The target is an anaphase-promoting complex subunit 4 WD40 domain-containing protein.

Target sequence: MAVCGSGTQLQAADRTIKVWRAHDGVLCRTLQGHGHWVNTMALSTDYALRTGAFEPAEATVNAQDLQGSLQELKERALSRYNLVRGQGPERLVSGSDDFTLFLWSPAEDKKPLARMTGHQALINQVLFSPDSRIVASASFDKSIKLWDGRTGRYLASLRGHVAAVYQIAWSADSRLLVSGTSDSTLKVWDVKAQKLTTDLPGHADEVYAVDWSPDGQRVASGGKDKCLRMSLIKEFGACPPEMKMRTNFIFY

Starting nanobody, numbered sequentially along the chain: QVQLVESGGGLVQAGGSLRLSCAASGSISSRNTMGWYRQAPGKERELVAAITDGGITRYADSVKGRFTISRDNAKNTVYLQMNSLKPEDTAVYYCNFVQRPPGFPRGPADEYWGKGTPVTVSS

In silico complex, binder last:
Amino acid sequence: MAVCGSGTQLQAADRTIKVWRAHDGVLCRTLQGHGHWVNTMALSTDYALRTGAFEPAEATVNAQDLQGSLQELKERALSRYNLVRGQGPERLVSGSDDFTLFLWSPAEDKKPLARMTGHQALINQVLFSPDSRIVASASFDKSIKLWDGRTGRYLASLRGHVAAVYQIAWSADSRLLVSGTSDSTLKVWDVKAQKLTTDLPGHADEVYAVDWSPDGQRVASGGKDKCLRMSLIKEFGACPPEMKMRTNFIFY
Amino acid sequence: QVQLVESGGGLVQAGGSLRLSCAASGSISSRNTMGWYRQAPGKERELVAAITDGGITRYADSVKGRFTISRDNAKNTVYLQMNSLKPEDTAVYYCNFVQRPPGFPRGPADEYWGKGTPVTVSS
Repeated sequence: MAVCGSGTQLQAADRTIKVWRAHDGVLCRTLQGHGHWVNTMALSTDYALRTGAFEPAEATVNAQDLQGSLQELKERALSRYNLVRGQGPERLVSGSDDFTLFLWSPAEDKKPLARMTGHQALINQVLFSPDSRIVASASFDKSIKLWDGRTGRYLASLRGHVAAVYQIAWSADSRLLVSGTSDSTLKVWDVKAQKLTTDLPGHADEVYAVDWSPDGQRVASGGKDKCLRMSLIKEFGACPPEMKMRTNFIFY
Repeated sequence: QVQLVESGGGLVQAGGSLRLSCAASGSISSRNTMGWYRQAPGKERELVAAITDGGITRYADSVKGRFTISRDNAKNTVYLQMNSLKPEDTAVYYCNFVQRPPGFPRGPADEYWGKGTPVTVSS
């Protein structure tokens, strides 16, 4: 029996998720339970893995003064990873056209930790917050749902969109979400307050993609109208004008 | 494009049964989900039942045990058998069809709605 540990890789298949040991490519287990395509998945540690030793605040500090030895950088990256992972194993969340999410511990068990139901239509995207405390899910049912990142327990629904929610993105500080929808609008949500805080200028058609600038001051968006937009979250000073792109959208 | 043709609605007494059907035609992907939603006057549209191309079903709690969704993949037709109907089931019932192109697991999908078929359950 193969033993999975650090260095595990995940692959979404038709209705399953395959867990591979990274160093030799051995299949460790297959996660089954979804009744349709797995559209989206996220690890509790995704943000820490992407940013490594560096926090967003350090991007404004002189990087030359922060250059440490390779060993010091590895130790910082591991510390940030372990802080976000917490006391238990990595957690994985998956979302599907079968209207459900599952929470998993893929390095340890093929059985899910939780089956997360409540959405009334297919799931377009799931994400852990950068601090791994909350899972957000976006659905064709016009809602974003929030779930406890450790247990999968339902926390809240963010309502206000009038059409399918295609994509969401967390701010780096885990406080805000931005959402893009088929109703051509963008909305920013305060997760703790569970309230809409800002309607952003929309697109002429569906919004497929959203993301935050590293400093959290701007949102990039793109959609069916083939436009790339940069929107300020707060209207302070000059705001870049909407920019239309004629080719491939924001990094499709 | 996909066209949806609904049938089977109408007036029925409480405790009675109706069978709704919805046929999809046009450019049909093998990977799709069909379902029924309903909207009562003054209320938001809500899921009643959905069924994937692979036969996995989901029901609203209010209809579990009374309604059965099924589909005929060869005819791209979904059926809703509604038994033990109650006055609170009175609504316009909408057929829903959602499909994704192969290899595009996230982002836009093609969503289609029927025009709706009224169901009235009298006491």

All structures and binding effects described here are predicted by computation; none has been measured in a laboratory.

The first round makes I56H in the binder's CDR2, where the isoleucine rests against target G35. Checked in silico, I56H looks like a binder upgrade. The histidine rests against the same glycine and adds no new partner, so the contacts do not explain the gain. A flat ring may simply lie well on the backbone that a glycine leaves exposed. This variant becomes the reference, the best design so far, on which the next mutation is built.

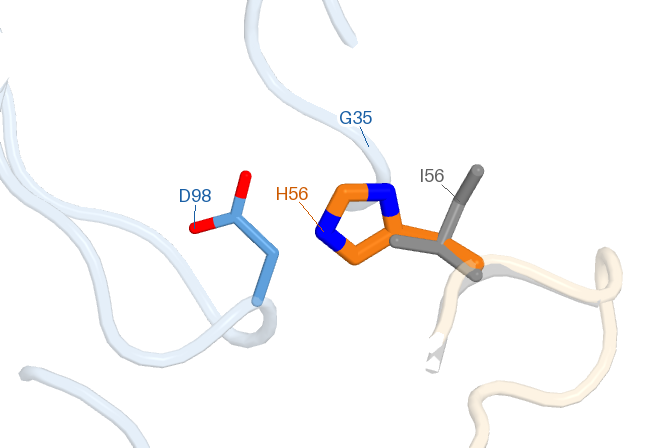
I56H near target G35 and D98, with the old side chain gray, the new one orange and the target's residues blue. Here and below, any dashes link polar atoms that lie close in one sampled model; the text counts only contacts that most of the models share.

Round two makes T52F, also in CDR2. The threonine sits against target H36. In the model, T52F renders the binder stickier toward the target. The phenylalanine keeps H36 and also reaches target D98 and F99, while a hydrogen bond to H36 passes from binder D53 to binder T33. The likely reason for the gain is that a large ring spans the space between two target rings, burying surface that threonine is too short to cover. F52 joins the reference.

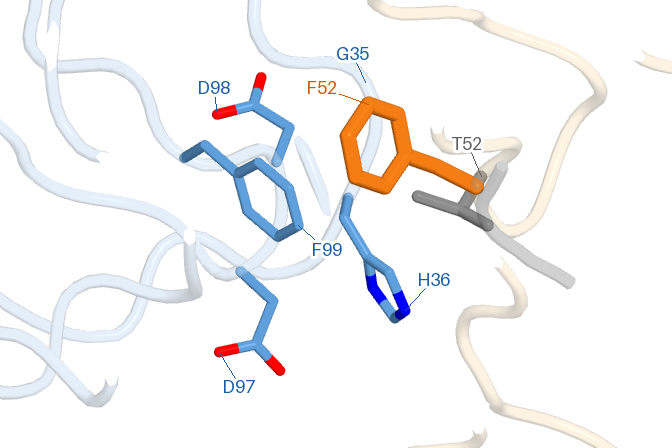
T52F beside target G35, H36, D97, D98 and F99.

Round three pairs two CDR2 mutations, F52T/R58S. F52 lies against target H36, D98 and F99, while R58 only grazes target D98, F99, T100 and T117. If you make F52T/R58S, predicted binding to the target goes down. T52 is left with H36 alone, the hydrogen bond to H36 returns to binder D53, and S58 touches F99. Binder H56 picks up target D98. Since this undoes the gain made in round two, losing the ring is the probable cause, though the serine's share is not isolated. The reference stands.

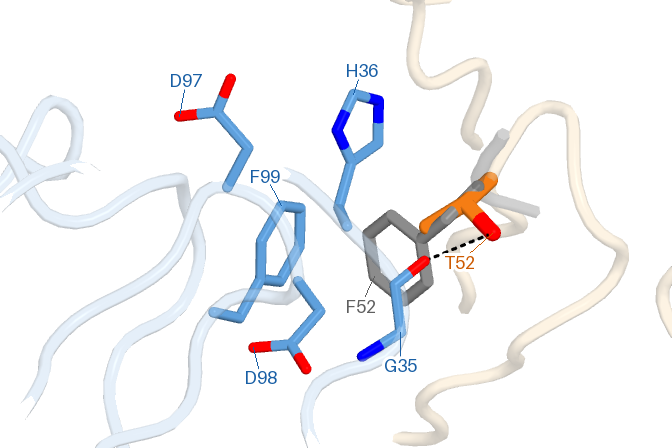
F52T with target G35, H36, D97, D98 and F99.

Round four makes F52N/G54E. F52 again starts on target H36, D98 and F99, and G54, in the same loop, just brushes target R15. The prediction is that F52N/G54E greatly weakens binding to the target. The model cannot place this variant with confidence, so there are no new contacts to read. Asparagine is a small, polar substitute for the ring, and glutamate, although opposite in charge to R15, may crowd a turn that needs glycine's flexibility. Either could be responsible, and neither is kept.

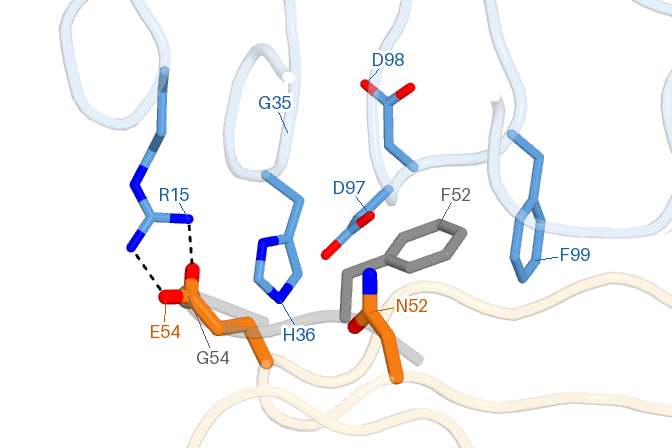
F52N/G54E near target R15, H36, D98 and F99.

Round five makes R31A/R58K. R31, in CDR1, lies against target D14 and forms a salt bridge with it, while R58 has only its glancing contacts around target F99. Checked in silico, the pair looks like a wash. A31 has no lasting partner, and K58 settles on F99. In CDR3, binder P102 gains target W37, while R100 and E111 lose their packing on target D97 and F140, respectively. The salt bridge may be worth little, as is common when water competes for exposed charges, or the gains and losses may cancel. The reference is unchanged.

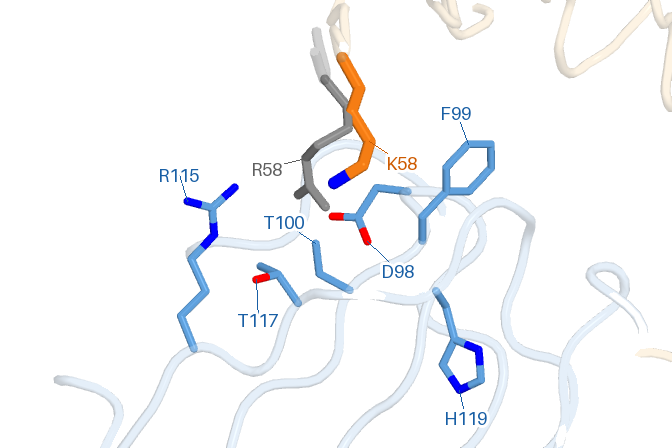
R58K near target D98, F99, T100, R115 and T117.

Round six turns to CDR3 with R106L/P108L. R106 leans on target N124 and Q125, and P108 on target Y208. In the model, these mutations leave the binder about as sticky as before. L108 still meets Y208, but L106 finds no stable contact. Binder R100 also loses a hydrogen bond to target N124, and binder D53 its packing on target H36. This suggests that arginine is not essential at 106, and that adding hydrophobic side chains is not enough unless they cover more of the target. Neither leucine is carried forward.

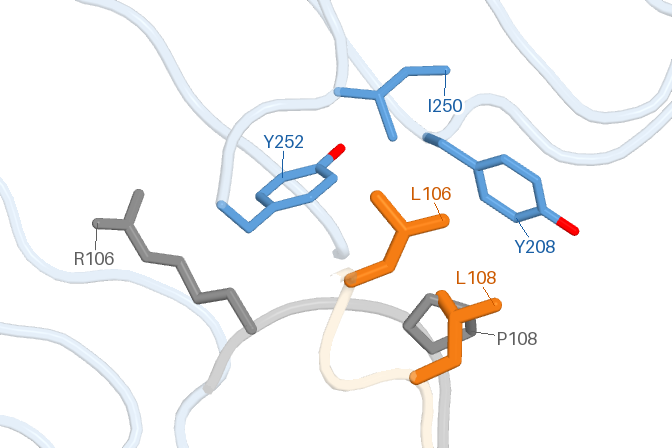
R106L/P108L near target Y208, I250 and Y252, with the old binder laid onto the new pose.

Round seven makes R58M/R106P, replacing the CDR2 arginine that skims the target around F99 and the CDR3 arginine that leans on target N124 and Q125. With this pair, predicted binding goes up. M58 lies on F99, P106 meets target N39, and binder T33 also gains contact with F99. Methionine offers a flexible, nonpolar partner for an aromatic ring, and proline may stiffen CDR3 in a useful shape. The two arrive together, so the credit cannot be divided. Both enter the reference.

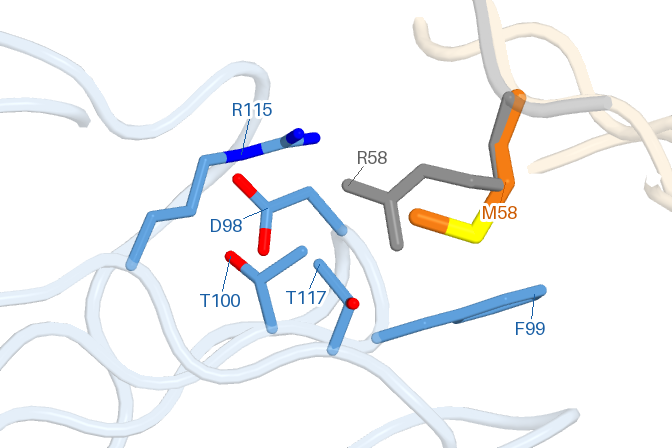
R58M among target D98, F99, T100, R115 and T117.

Round eight makes F104R in CDR3, where the phenylalanine touches target A12. The computed verdict is that F104R sharply weakens binding. The arginine holds on to nothing in the target, and other contacts shift. Binder P106 leaves target N39, and binder T33 leaves target F99. Binder R100 trades its hydrogen bond to target N124 for one to N39 and moves against W37. The loss is large for so modest a contact, which suggests that F104 also helps shape the loop. The reference keeps F104.

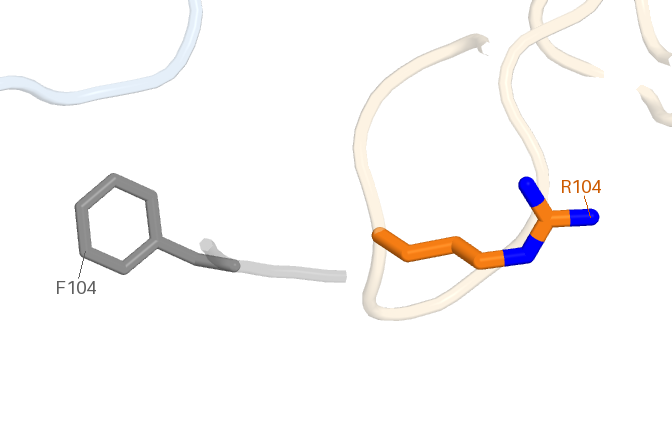
F104R, with the old binder laid onto the new pose and no target residue close enough to be drawn.

Round nine makes R31V/R100E. In the current reference, R31 lies on target W37 and hydrogen-bonds to target N39, while R100, in CDR3, lies on target L122 and hydrogen-bonds to target N124. Both form salt bridges with target D97. Checked in silico, this looks like a major downgrade, and no reliable bound arrangement emerges. The pair removes both positive partners of D97 and puts a negative charge near it, so repulsion is a likely cause. The tolerance of R31A in round five points toward R100E, but that was a different reference and neither change is tested alone. Both arginines stay.

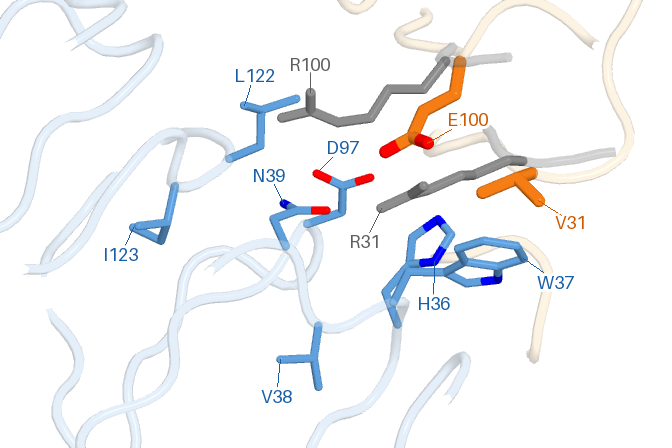
R31V/R100E laid onto the earlier design's pose, near target W37, N39, D97 and L122.

Round ten makes D53P/V98M. D53, in CDR2, has a salt bridge with target R15, and V98, in CDR3, touches target L122. In the model, the pair makes the binder stickier. P53 gives up the salt bridge and sits against target H36, while M98 keeps L122 and extends to target F140. Plausibly, proline fits against the histidine ring and the longer methionine covers more of a hydrophobic patch, together outweighing the lost charge pair. Their separate contributions are unknown, and both pass into the reference.

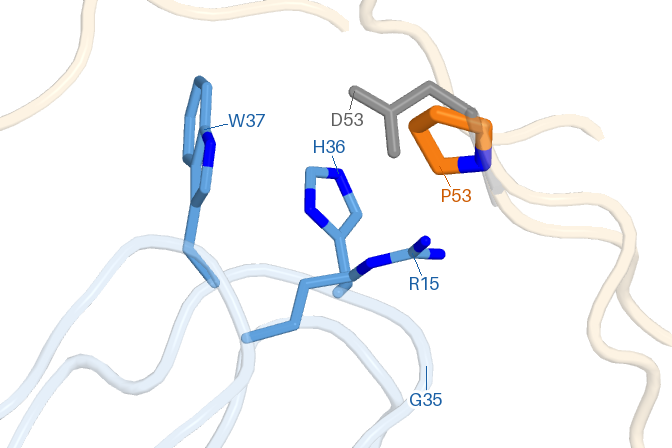
D53P beside target R15, G35, H36 and W37.

Round eleven makes R100K. The arginine now hydrogen-bonds to target N39 and keeps its salt bridge with target D97. If you make this swap, expected binding goes down. Lysine forms both of the same interactions, and binder R31 gains N39 and D97 as well. The backbone of binder N32 adds a hydrogen bond to target H36, but binder P102 loses target W37. These contacts do not clearly account for the drop. Arginine's broad, flat tip may hold the polar partners and the loop in a better geometry than lysine's single amine can. R100 remains.

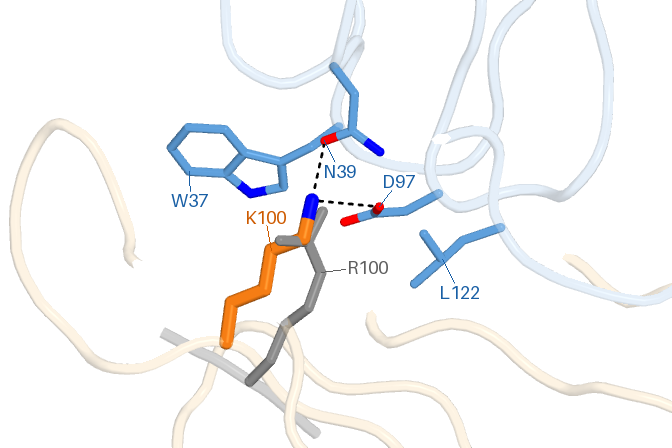
R100K with target W37, N39, D97 and L122.

Round twelve makes T33R in CDR1, where the threonine is only lightly in touch with target H36 and F99. The prediction is that T33R severely weakens binding, and the variant has no trustworthy placement on the target. A light contact need not mean spare room. Position 33 faces the same two rings as binder F52, and a long, charged side chain probably cannot fit there without pushing the proteins apart. The reference keeps T33.

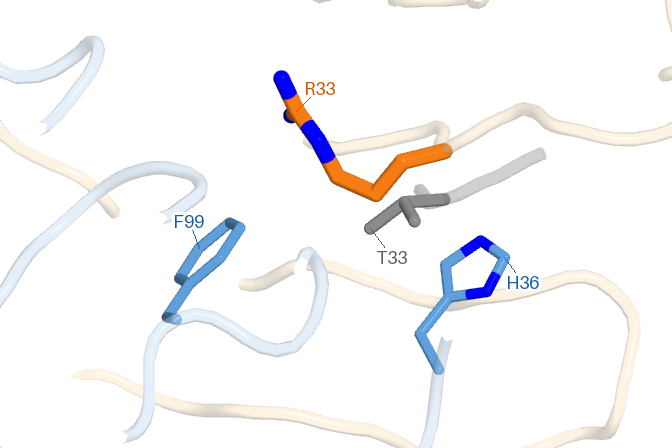
T33R next to target H36 and F99.

Round thirteen makes T33S/P53H. T33 brushes target H36 and F99, and P53 sits against H36. Checked in silico, the pair looks like a downgrade. S33 makes no persistent contact, and H53 only grazes H36. Binder P102 loses target W37, and a new backbone hydrogen bond from binder N32 to H36 and a contact between binder P108 and target Y208 do not compensate. Losing threonine's methyl group, proline's snug fit, or both may loosen the packing around H36. Neither mutation is kept.

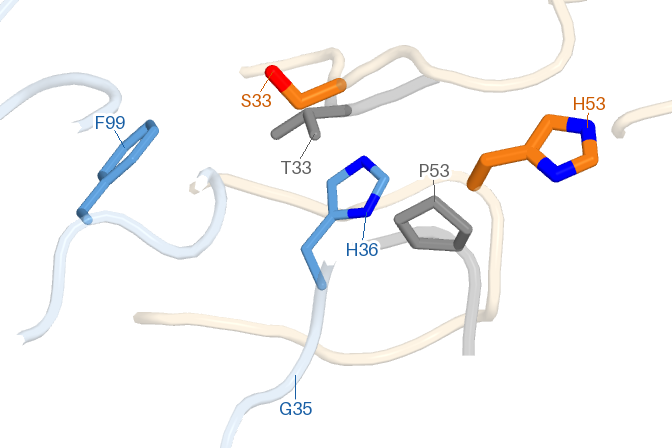
T33S/P53H near target G35, H36 and F99.

Round fourteen makes M58E in CDR2, where the methionine lies on target F99. In the model, M58E renders the binder no more or less sticky. The glutamate exchanges that contact for a salt bridge with target R115. The two interactions appear to be of similar worth, which fits a tolerant position with both an aromatic and a charged neighbor. The reference retains M58.

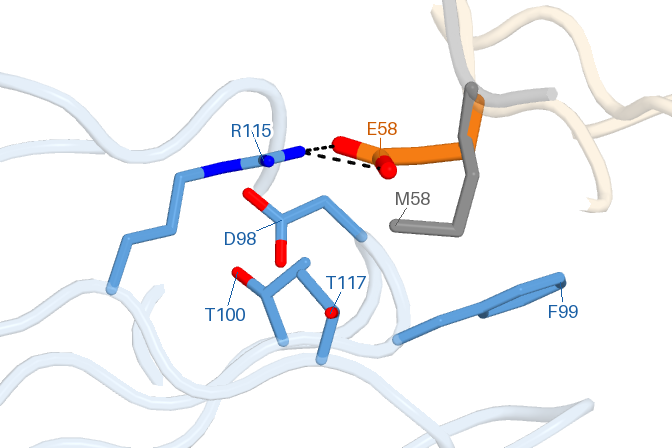
M58E among target D98, F99, T100, R115 and T117.

The best design overall is the one from round ten. It carries T52F/D53P/I56H/R58M/V98M/R106P, has a confidently modelled interface, and is predicted to bind far better than the starting nanobody.

Final sequence: QVQLVESGGGLVQAGGSLRLSCAASGSISSRNTMGWYRQAPGKERELVAAIFPGGHTMYADSVKGRFTISRDNAKNTVYLQMNSLKPEDTAVYYCNFMQRPPGFPPGPADEYWGKGTPVTVSS

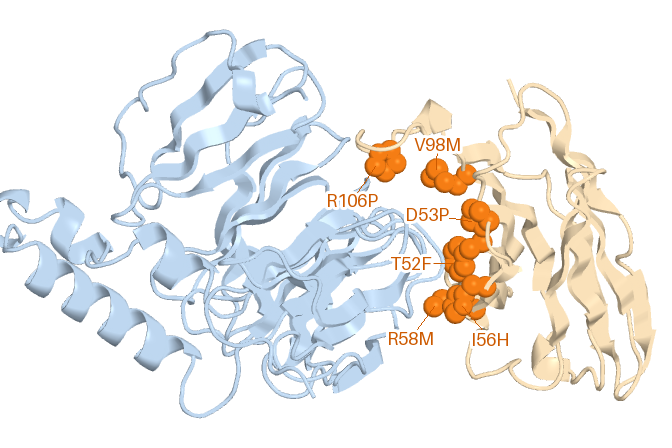
The whole final complex, with the target pale blue, the binder pale orange and the side chains that differ from the start as orange spheres.

The predictions favor a binder that covers the target's exposed rings and neighboring hydrophobic surface closely. Around target G35, H36 and F99, they favor an aromatic ring at binder position 52, histidine at 56 and a compact threonine at 33. Proline suits 53 when introduced with methionine at 98, and position 58 accepts either methionine or glutamate. Over target L122 and F140, the favored design places M98 and P106, with E111 also on F140, while binder R31 and P102 lie on target W37. Framework Y37 and L47 hydrogen-bond to target Q120, though neither is varied here.

Among the charges, the clearest predicted preference is for arginine at binder position 100, facing target D97 and N39, where even lysine falls short. Salt bridges to target D14 and R15 appear more expendable. The predictions argue against arginine at 33 or in place of F104, and against the combinations that shrink F52, replace G54, or put glutamate at 100.